# Shaping a minibinder against a MOSC domain-containing protein

Let's begin with the surface our binder covers. It belongs to a MOSC domain-containing protein from Sphingomonadales, and it is built mostly of loops. Arginines crowd the patch, with prolines, cysteines and an aspartate among them.

Here is the target: MTGRLLGIARHARPRAPMETVDRVSVTRPLGIQGDHRGAVKPGGRGRRQVTVITRAAWETAMAVLGANELHWSVRRANLLVDGIELPKEPGARLCFAGGVVLEVTGECDPCSRMDDIAPGLMQALTPDWRGGINTRVLAEGDLAIGDEVRIELA

And here is our starting minibinder, 86 residues long: QFDFDFDFSGADLPFDPDSPEFLRELRRVARRNIRQILRERRLTPEEMDEALIWFASLFAEDQGISADAEDMIYEVAERELRRLLQ

Structure prediction before any mutation:
Amino acid sequence: MTGRLLGIARHARPRAPMETVDRVSVTRPLGIQGDHRGAVKPGGRGRRQVTVITRAAWETAMAVLGANELHWSVRRANLLVDGIELPKEPGARLCFAGGVVLEVTGECDPCSRMDDIAPGLMQALTPDWRGGINTRVLAEGDLAIGDEVRIELA
Amino acid sequence: QFDFDFDFSGADLPFDPDSPEFLRELRRVARRNIRQILRERRLTPEEMDEALIWFASLFAEDQGISADAEDMIYEVAERELRRLLQ
């Protein structure tokens, strides 16, 4: 099972729009460079450093809404991947060509704030973990659009 | 470099941004934590903003609230800070 990284998004502050970039560094204390959510907070467990959604999940959600023009980054996830199914098992790993390893910590579940973006978006993202996964950084490295990604089960 | 030991006691209601009861509870929890920080520390505005970001993230994680709600939690805390500083 080998997929590809199609998109990288981050935001520097709460409420800032997601910024897409072609490449980025990833560290254990900070997650994706320039993304405020990825930083490990003192007293926190760092379980939500990098969020990942698939192109298939996003396209399914858009088909449910009939909203084909929304960019995937409005999900406010960090990574868009294609050609794999995201593991739902905590402890499974996403291993990227640039050395980054992300450990699955759980579902990135949507909430009613998604409906502020588009009516019905929460429900469109709810089935089958369509909203993506949360991860923490196990290994540092670089991410770049087009990088291969593979899954290692726990 | 800050080490905040936030106190989330009293946060018993499920997330509901349309519930006055939830919002009142969230404001109470935020205000208590902000008061503690202001009593114990002299933070720059930037450091205080970082503390609010941390509060929102850690509150959501502790309460099992979706990360999607972190911005709203941050906004409530920011508003409480403004009230305390006037």
């Amino acid at each position: 099972m080998t997929g590809r990284l199609l998109g990288i998004a981050r935001h520097a502050r709460p409420r800032a729009p997601m910024e897409t970039v072609d490449r980025v560094s990833v560290t254990r204390p900070l997650g994706i460079q320039g993304d405020h959510r990825g930083a490990v907070k003192p007293g926190g467990r760092g379980r939500r450093q990098v969020t990942v959604i698939t192109r298939a999940a996003w396209e399914t959600a858009m088909a449910v809404l009939g909203a084909n023009e929304l960019h995937w980054s409005v999900r406010r996830a960090n990574l868009l991947v294609d050609g794999i199914e995201l593991p739902k098992e905590p402890g499974a790993r996403l291993c990227f060509a640039g050395g980054v390893v992300l450990e699955v910590t759980g579902e990135c579940d949507p909430c009613s704030r998604m409906d502020d973006i588009a009516p019905g978006l929460m429900q469109a993202l709810t089935p089958d973990w369509r909203g993506g996964i949360n991860t923490r950084v196990l290994a540092e490295g670089d991410l770049a659009i087009g990088d291969e990604v593979r899954i290692e089960l726990a | 470099q800050f080490d905040f030991d936030f106190d989330f006691s009293g946060a018993d209601l499920p997330f509901d941004p349309d519930s006055p009861e939830f919002l009142r509870e969230l404001r109470r929890v935020a205000r208590r934590n902000i008061r503690q920080i202001l009593r114990e520390r002299r933070l720059t505005p930037e450091e205080m903003d970082e503390a609010l970001i941390w509060f929102a993230s850690l509150f959501a994680e502790d309460q099992g609230i979706s990360a999607d709600a972190e911005d709203m939690i941050y906004e409530v805390a920011e508003r409480e800070l403004r009230r305390l500083l006037q």

Every structure and binding outcome you will meet here is computed by prediction, not measured.

The binder's second helix lies against the target's Pro14, Lys41 and Pro42. The following loop and third helix run past the target's Asp109, Cys111 and Arg75 toward Arg15, while an early binder loop reaches Cys111 and Arg113. Each design mutates the best sequence so far, which I'll call the incumbent, and is compared with it.

## 1. M72H

M72H is worth a look, because it leaves predicted binding about where it was. In the binder's third helix, Met72 rests against the target's Arg113, and histidine does the same. Apparently a ring serves as well as a flexible chain here. The starting design remains the incumbent.

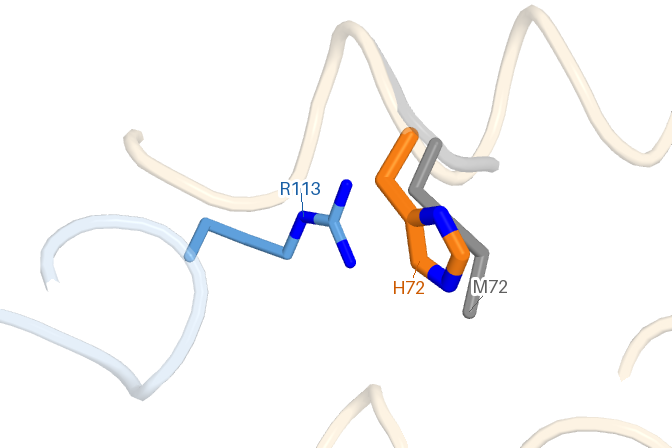
M72H beside the target's Arg113, with the old side chain gray, the new one orange and target residues blue. Dashes in these pictures mark polar contacts in a single prediction; the discussion ignores those that don't recur across predictions.

## 2. P17I

The predicted binding verdict on P17I is an improvement. In the binder's early loop, proline touches the target's Arg113, whereas isoleucine settles against Cys111, a suitable partner for a nonpolar side chain. The binder's Asp68 leaves that cysteine, and its Asp18 gains a hydrogen bond to the target's Ser112 and a salt bridge to Arg113. Removing proline's backbone restraint may let the loop fit better. We carry P17I forward.

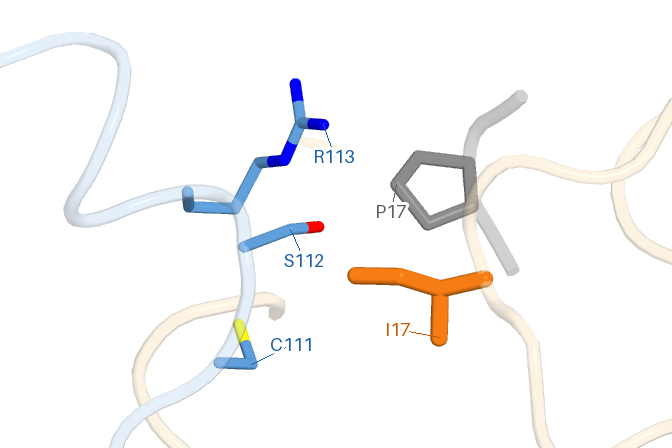
P17I with the target's Cys111, Ser112 and Arg113, the old binder laid onto the new pose.

## 3. A69F

The modelled grip of the A69F variant loosens sharply. Ala69, in the binder's third helix, only grazes the target's Cys111 and Arg113. Phenylalanine engages the cysteine, but the binder's Ile17 and Ser66 lose it, and the salt bridge from Asp18 disappears. The ring seems to crowd out its neighbours.

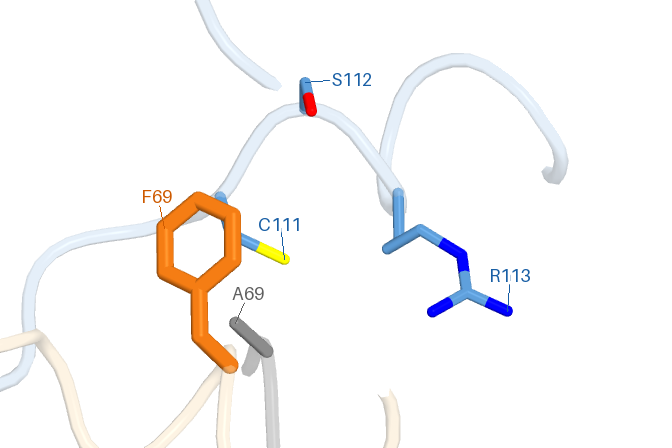
A69F near the target's Cys111, Ser112 and Arg113.

## 4. D71E

D71E deserves a look, because predicted binding hardly moves. In the third helix, the binder's Asp71 touches the target's Pro14 and Arg15, hydrogen-bonds to the Arg15 backbone and pairs with Arg76. The longer glutamate keeps only the Arg15 interactions, and the binder's Glu75 loses its salt bridge to that arginine. Those salt bridges appear dispensable in this setting. We stay with aspartate.

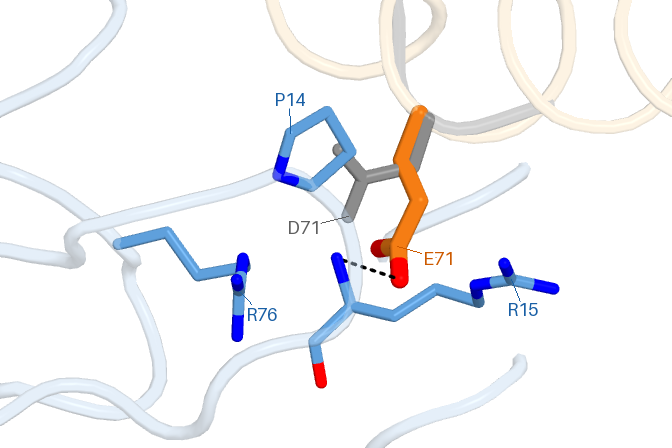
D71E with the target's Pro14, Arg15 and Arg76.

## 5. E78W

For E78W, the computed verdict is steady binding. Glu78, farther along the binder's third helix, forms a salt bridge with the target's Arg15, while tryptophan finds no lasting partner. That ion pair probably contributes little, as is common near solvent. The incumbent stands.

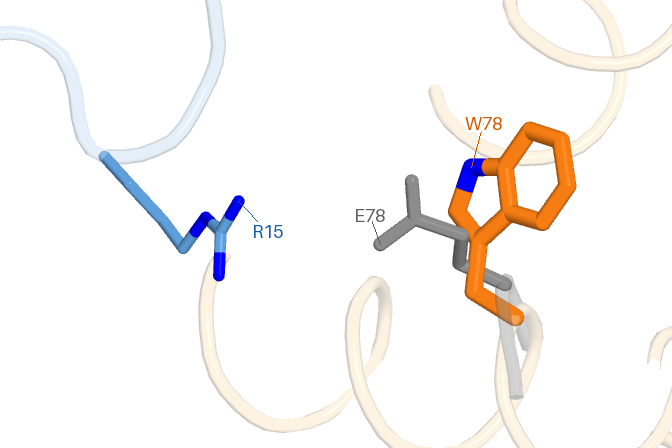
E78W and the target's Arg15.

## 6. S66W

With S66W, the predicted grip slackens. Ser66 sits in the loop just before the binder's third helix, touching the target's Asp109 and Cys111 and hydrogen-bonding to the Asp109 backbone. Tryptophan touches both but bonds to the aspartate's side chain instead. Next door, the binder's Ala67 shifts from the target's Arg37 to Arg48, suggesting that the bulk disturbs how this loop sits.

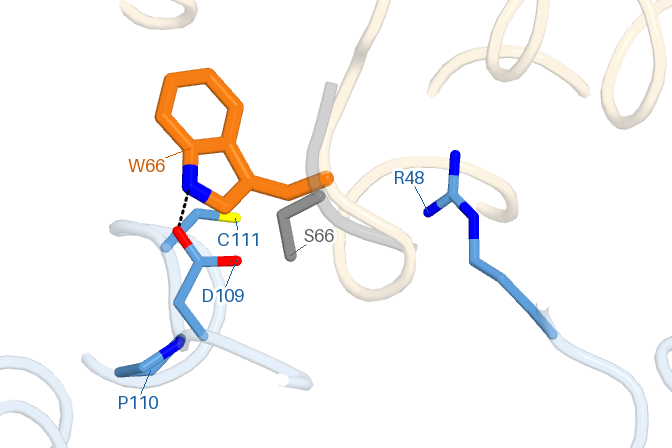
S66W among the target's Arg48, Asp109, Pro110 and Cys111.

## 7. S66E

S66E merits attention, because it impairs predicted binding. Glutamate still lies against the target's Asp109 and Cys111, but serine's hydrogen bond to the backbone is gone. A charged carboxylate cannot donate a hydrogen bond as a hydroxyl can, and it may be unwelcome beside an aspartate.

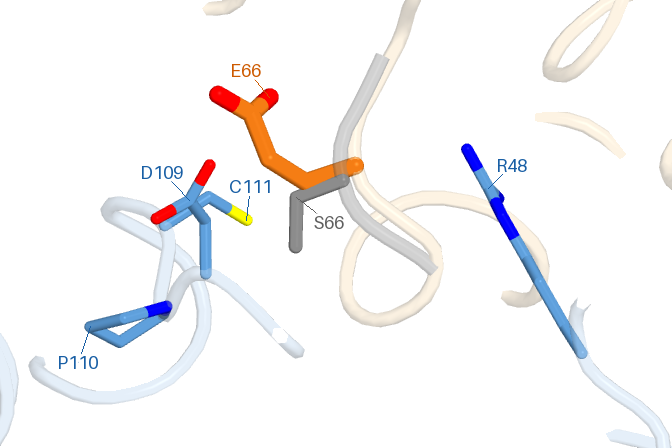
S66E among the target's Arg48, Asp109, Pro110 and Cys111.

## 8. D71A

Our verdict on D71A is weaker modelled binding. Alanine retains contact with the target's Pro14 but gives up Arg15 and Arg76, and the binder's Glu61 loses a hydrogen bond to the target's Arg45 backbone. Recall that glutamate also lost Arg76 without a clear cost. That points toward the Arg15 interactions, or the negative charge itself, as what matters.

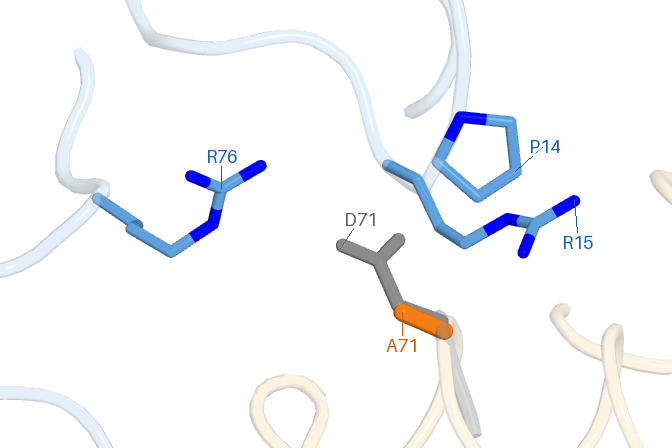
D71A with the target's Pro14, Arg15 and Arg76.

## 9. D68S

The D68S variant is predicted to hold the target far more loosely. Near the start of the third helix, the binder's Asp68 forms a salt bridge with the target's Arg75, hydrogen-bonds to the Cys111 backbone and touches Met114. Serine instead hydrogen-bonds to Arg75 and the Asp109 backbone, and leans on Cys111. These neutral interactions seem a poor substitute for a well-placed charge.

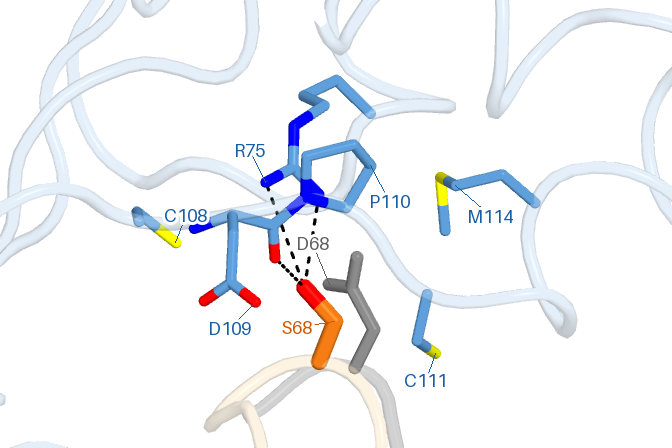
D68S with the target's Arg75, Asp109, Cys111, Met114 and their neighbours.

## 10. S66D

S66D is worth examining, because predicted binding falls steeply. Aspartate preserves the hydrogen bond to the target's Asp109 backbone, so that bond alone is not enough. It also loses Cys111 and brings its negative charge close to that of Asp109, making repulsion a likely cause. Even on an arginine-rich surface, you have to check the nearest charge.

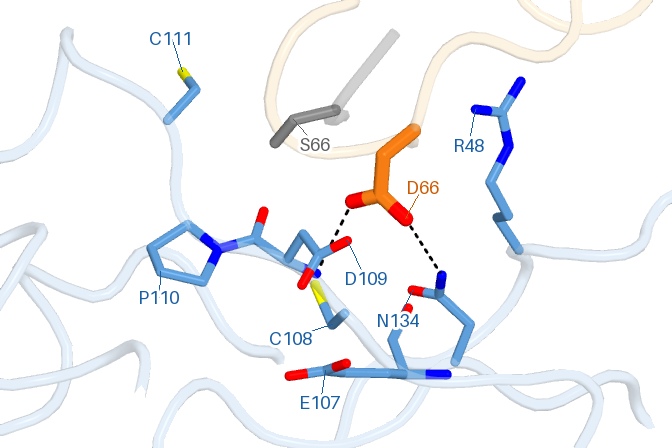
S66D amid target residues including Arg48, Glu107, Asp109 and Cys111.

## 11. S66F

The computed verdict for S66F is much weaker binding. Phenylalanine contacts the target's Asp109 and Cys111 without a hydrogen bond, and the binder's Ala67 again trades the target's Arg37 for Arg48. Tryptophan's hydrogen bond may explain its milder penalty. Taken together, these replacements suggest that serine fits by being small, neutral and able to bond to the backbone.

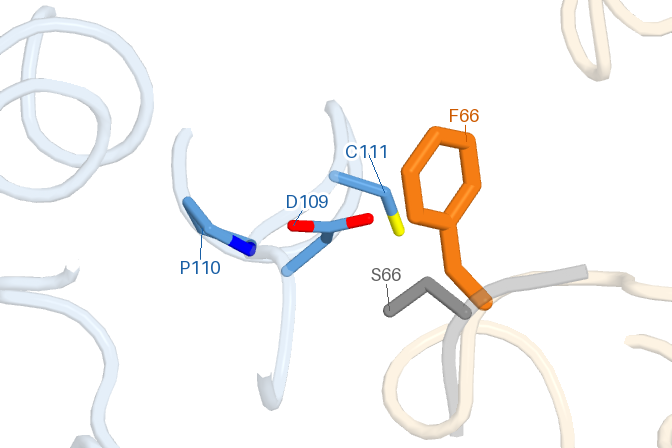
S66F against the target's Asp109, Pro110 and Cys111.

## 12. Q36R

The modelled grip of Q36R neither tightens nor loosens. Position 36 is in the binder's first helix, where neither glutamine nor arginine makes sustained contact with the target. Contacts shift elsewhere, with the binder's Glu70 reaching the target's Arg37, but there is no net benefit and we keep glutamine.

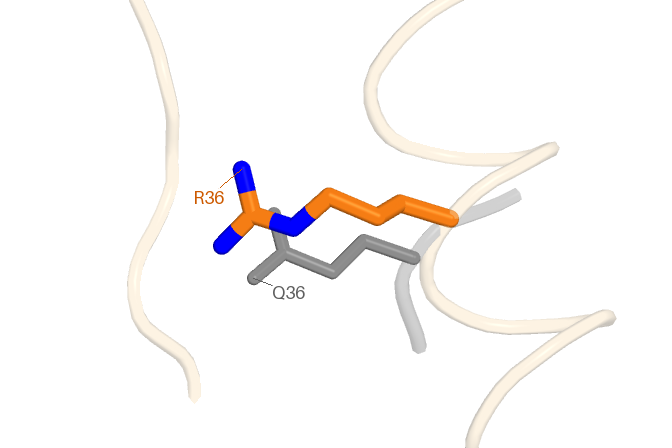
Q36R, with no target residue near enough to be drawn.

## 13. D18S

D18S deserves a moment, because it weakens predicted binding. In the binder's early loop, Asp18 hydrogen-bonds to the target's Ser112 and pairs with Arg113, while serine merely brushes Ser112. New contacts, including the binder's Ile17 against that arginine, do not make up the difference. This supports the idea that P17I helps partly by bringing its acidic neighbour into play.

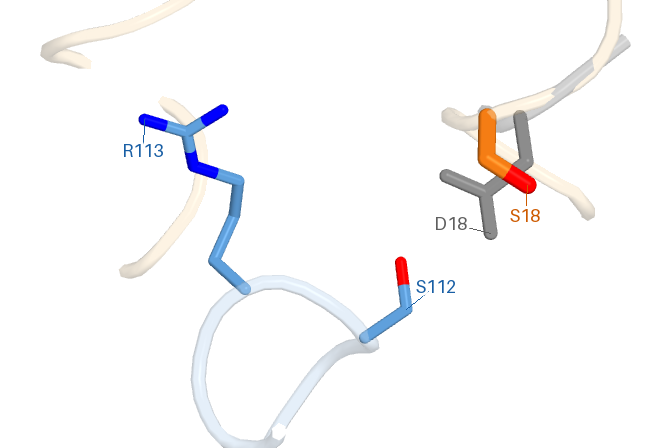
D18S beside the target's Ser112 and Arg113.

## 14. D68I

For D68I, the predicted verdict is worse binding. Isoleucine nestles among the target's Arg75, Arg76, Cys108 and Cys111, but cannot reproduce aspartate's salt bridge to Arg75 or its hydrogen bond to the Cys111 backbone. Nonpolar contact may soften the loss compared with serine, yet both replacements argue for the carboxylate.

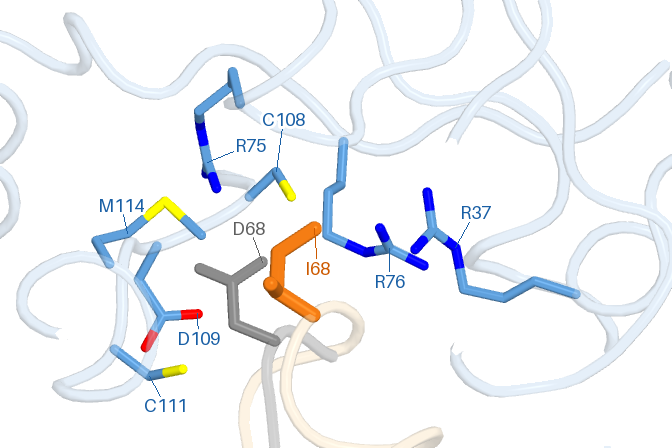
D68I amid target residues including Arg75, Arg76, Cys108 and Cys111.

## 15. D71Y

With D71Y, the computed grip loosens greatly. Tyrosine still meets the target's Pro14 and Arg15, but lacks the backbone hydrogen bond and the Arg76 salt bridge. The binder's Glu75 also loses its hold on the target's Arg15. As with alanine, the acid is gone, and the ring may add to the cost by displacing a neighbour.

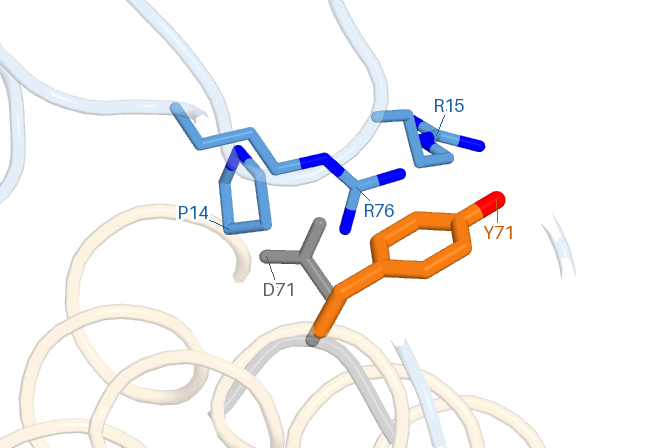
D71Y with the target's Pro14, Arg15 and Arg76.

## 16. A67V

A67V is worth a look, because it improves predicted binding. At the start of the binder's third helix, alanine touches the target's Arg37, while valine spans both Arg37 and Arg48. Arginine has a hydrocarbon stem as well as a charged tip, and a modest branched side chain plausibly fills the space beside those stems. The binder's Glu70 also gains contact with the target's Arg37, while its Glu78 lets go of the target's Arg15. A67V joins P17I in the incumbent.

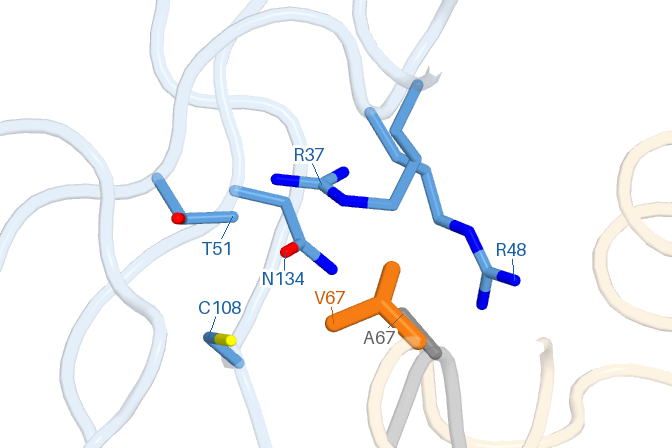
A67V with the target's Arg37, Arg48, Thr51, Cys108 and Asn134.

## 17. A69F

The verdict on A69F, now with Val67 in the binder, is weaker predicted binding. Where alanine only skims the target's Cys111, the ring again claims it at the expense of the binder's Ile17 and Ser66, and the Asp18 salt bridge breaks. The binder's Asp68 gains contact with that cysteine, but the apparent crowding persists. We keep alanine.

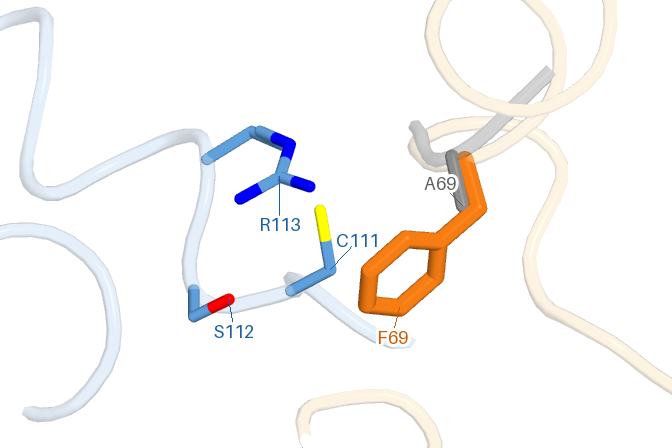
A69F beside the target's Cys111, Ser112 and Arg113.

## 18. R79Q

The expected grip of R79Q is essentially unchanged. Neither arginine nor glutamine at this position in the binder's third helix stays in touch with the target. Removing a positive charge might seem attractive against such a basic surface, but this one is probably too peripheral to matter. The incumbent stays.

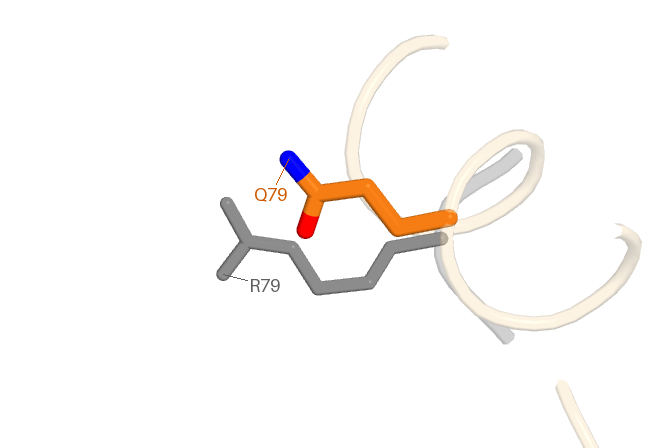
R79Q, with no target residue close enough to appear.

## What this target wants

Our best design overall carries P17I/A67V: QFDFDFDFSGADLPFDIDSPEFLRELRRVARRNIRQILRERRLTPEEMDEALIWFASLFAEDQGISVDAEDMIYEVAERELRRLLQ

It is predicted to bind far better than the starting design, and its interface is modelled with confidence.

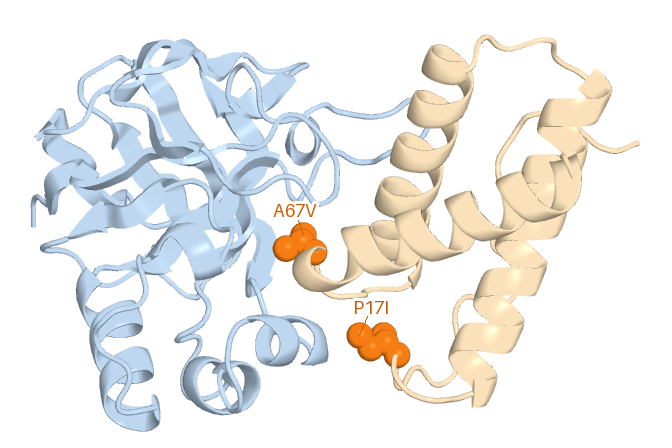
The whole final complex, target pale blue and binder pale orange, with the P17I/A67V side chains as orange spheres.

So what should you take away? The predictions favor acids in particular places. The binder's Asp68 pairs with the target's Arg75, and its Asp18 engages the target's Ser112 and Arg113. At binder position 71, either aspartate or glutamate can reach the backbone of the target's Arg15.

They also favor modest, branched nonpolar side chains: isoleucine at binder position 17 against the target's Cys111, and valine at 67 against the target's Arg37 and Arg48. The binder's second helix supplies further contact through Ile53, Trp54 and Leu58, among others, though no mutation here tests their importance. The changes tried at binder positions 36, 72, 78 and 79 make little predicted difference.

Finally, the predictions favor keeping the binder's Ser66 small and neutral, and its Ala69 compact. Avoid aromatic rings at binder positions 66, 69 and 71, avoid an acid at 66 beside the target's Asp109, and avoid removing the negative charges at 18, 68 and 71.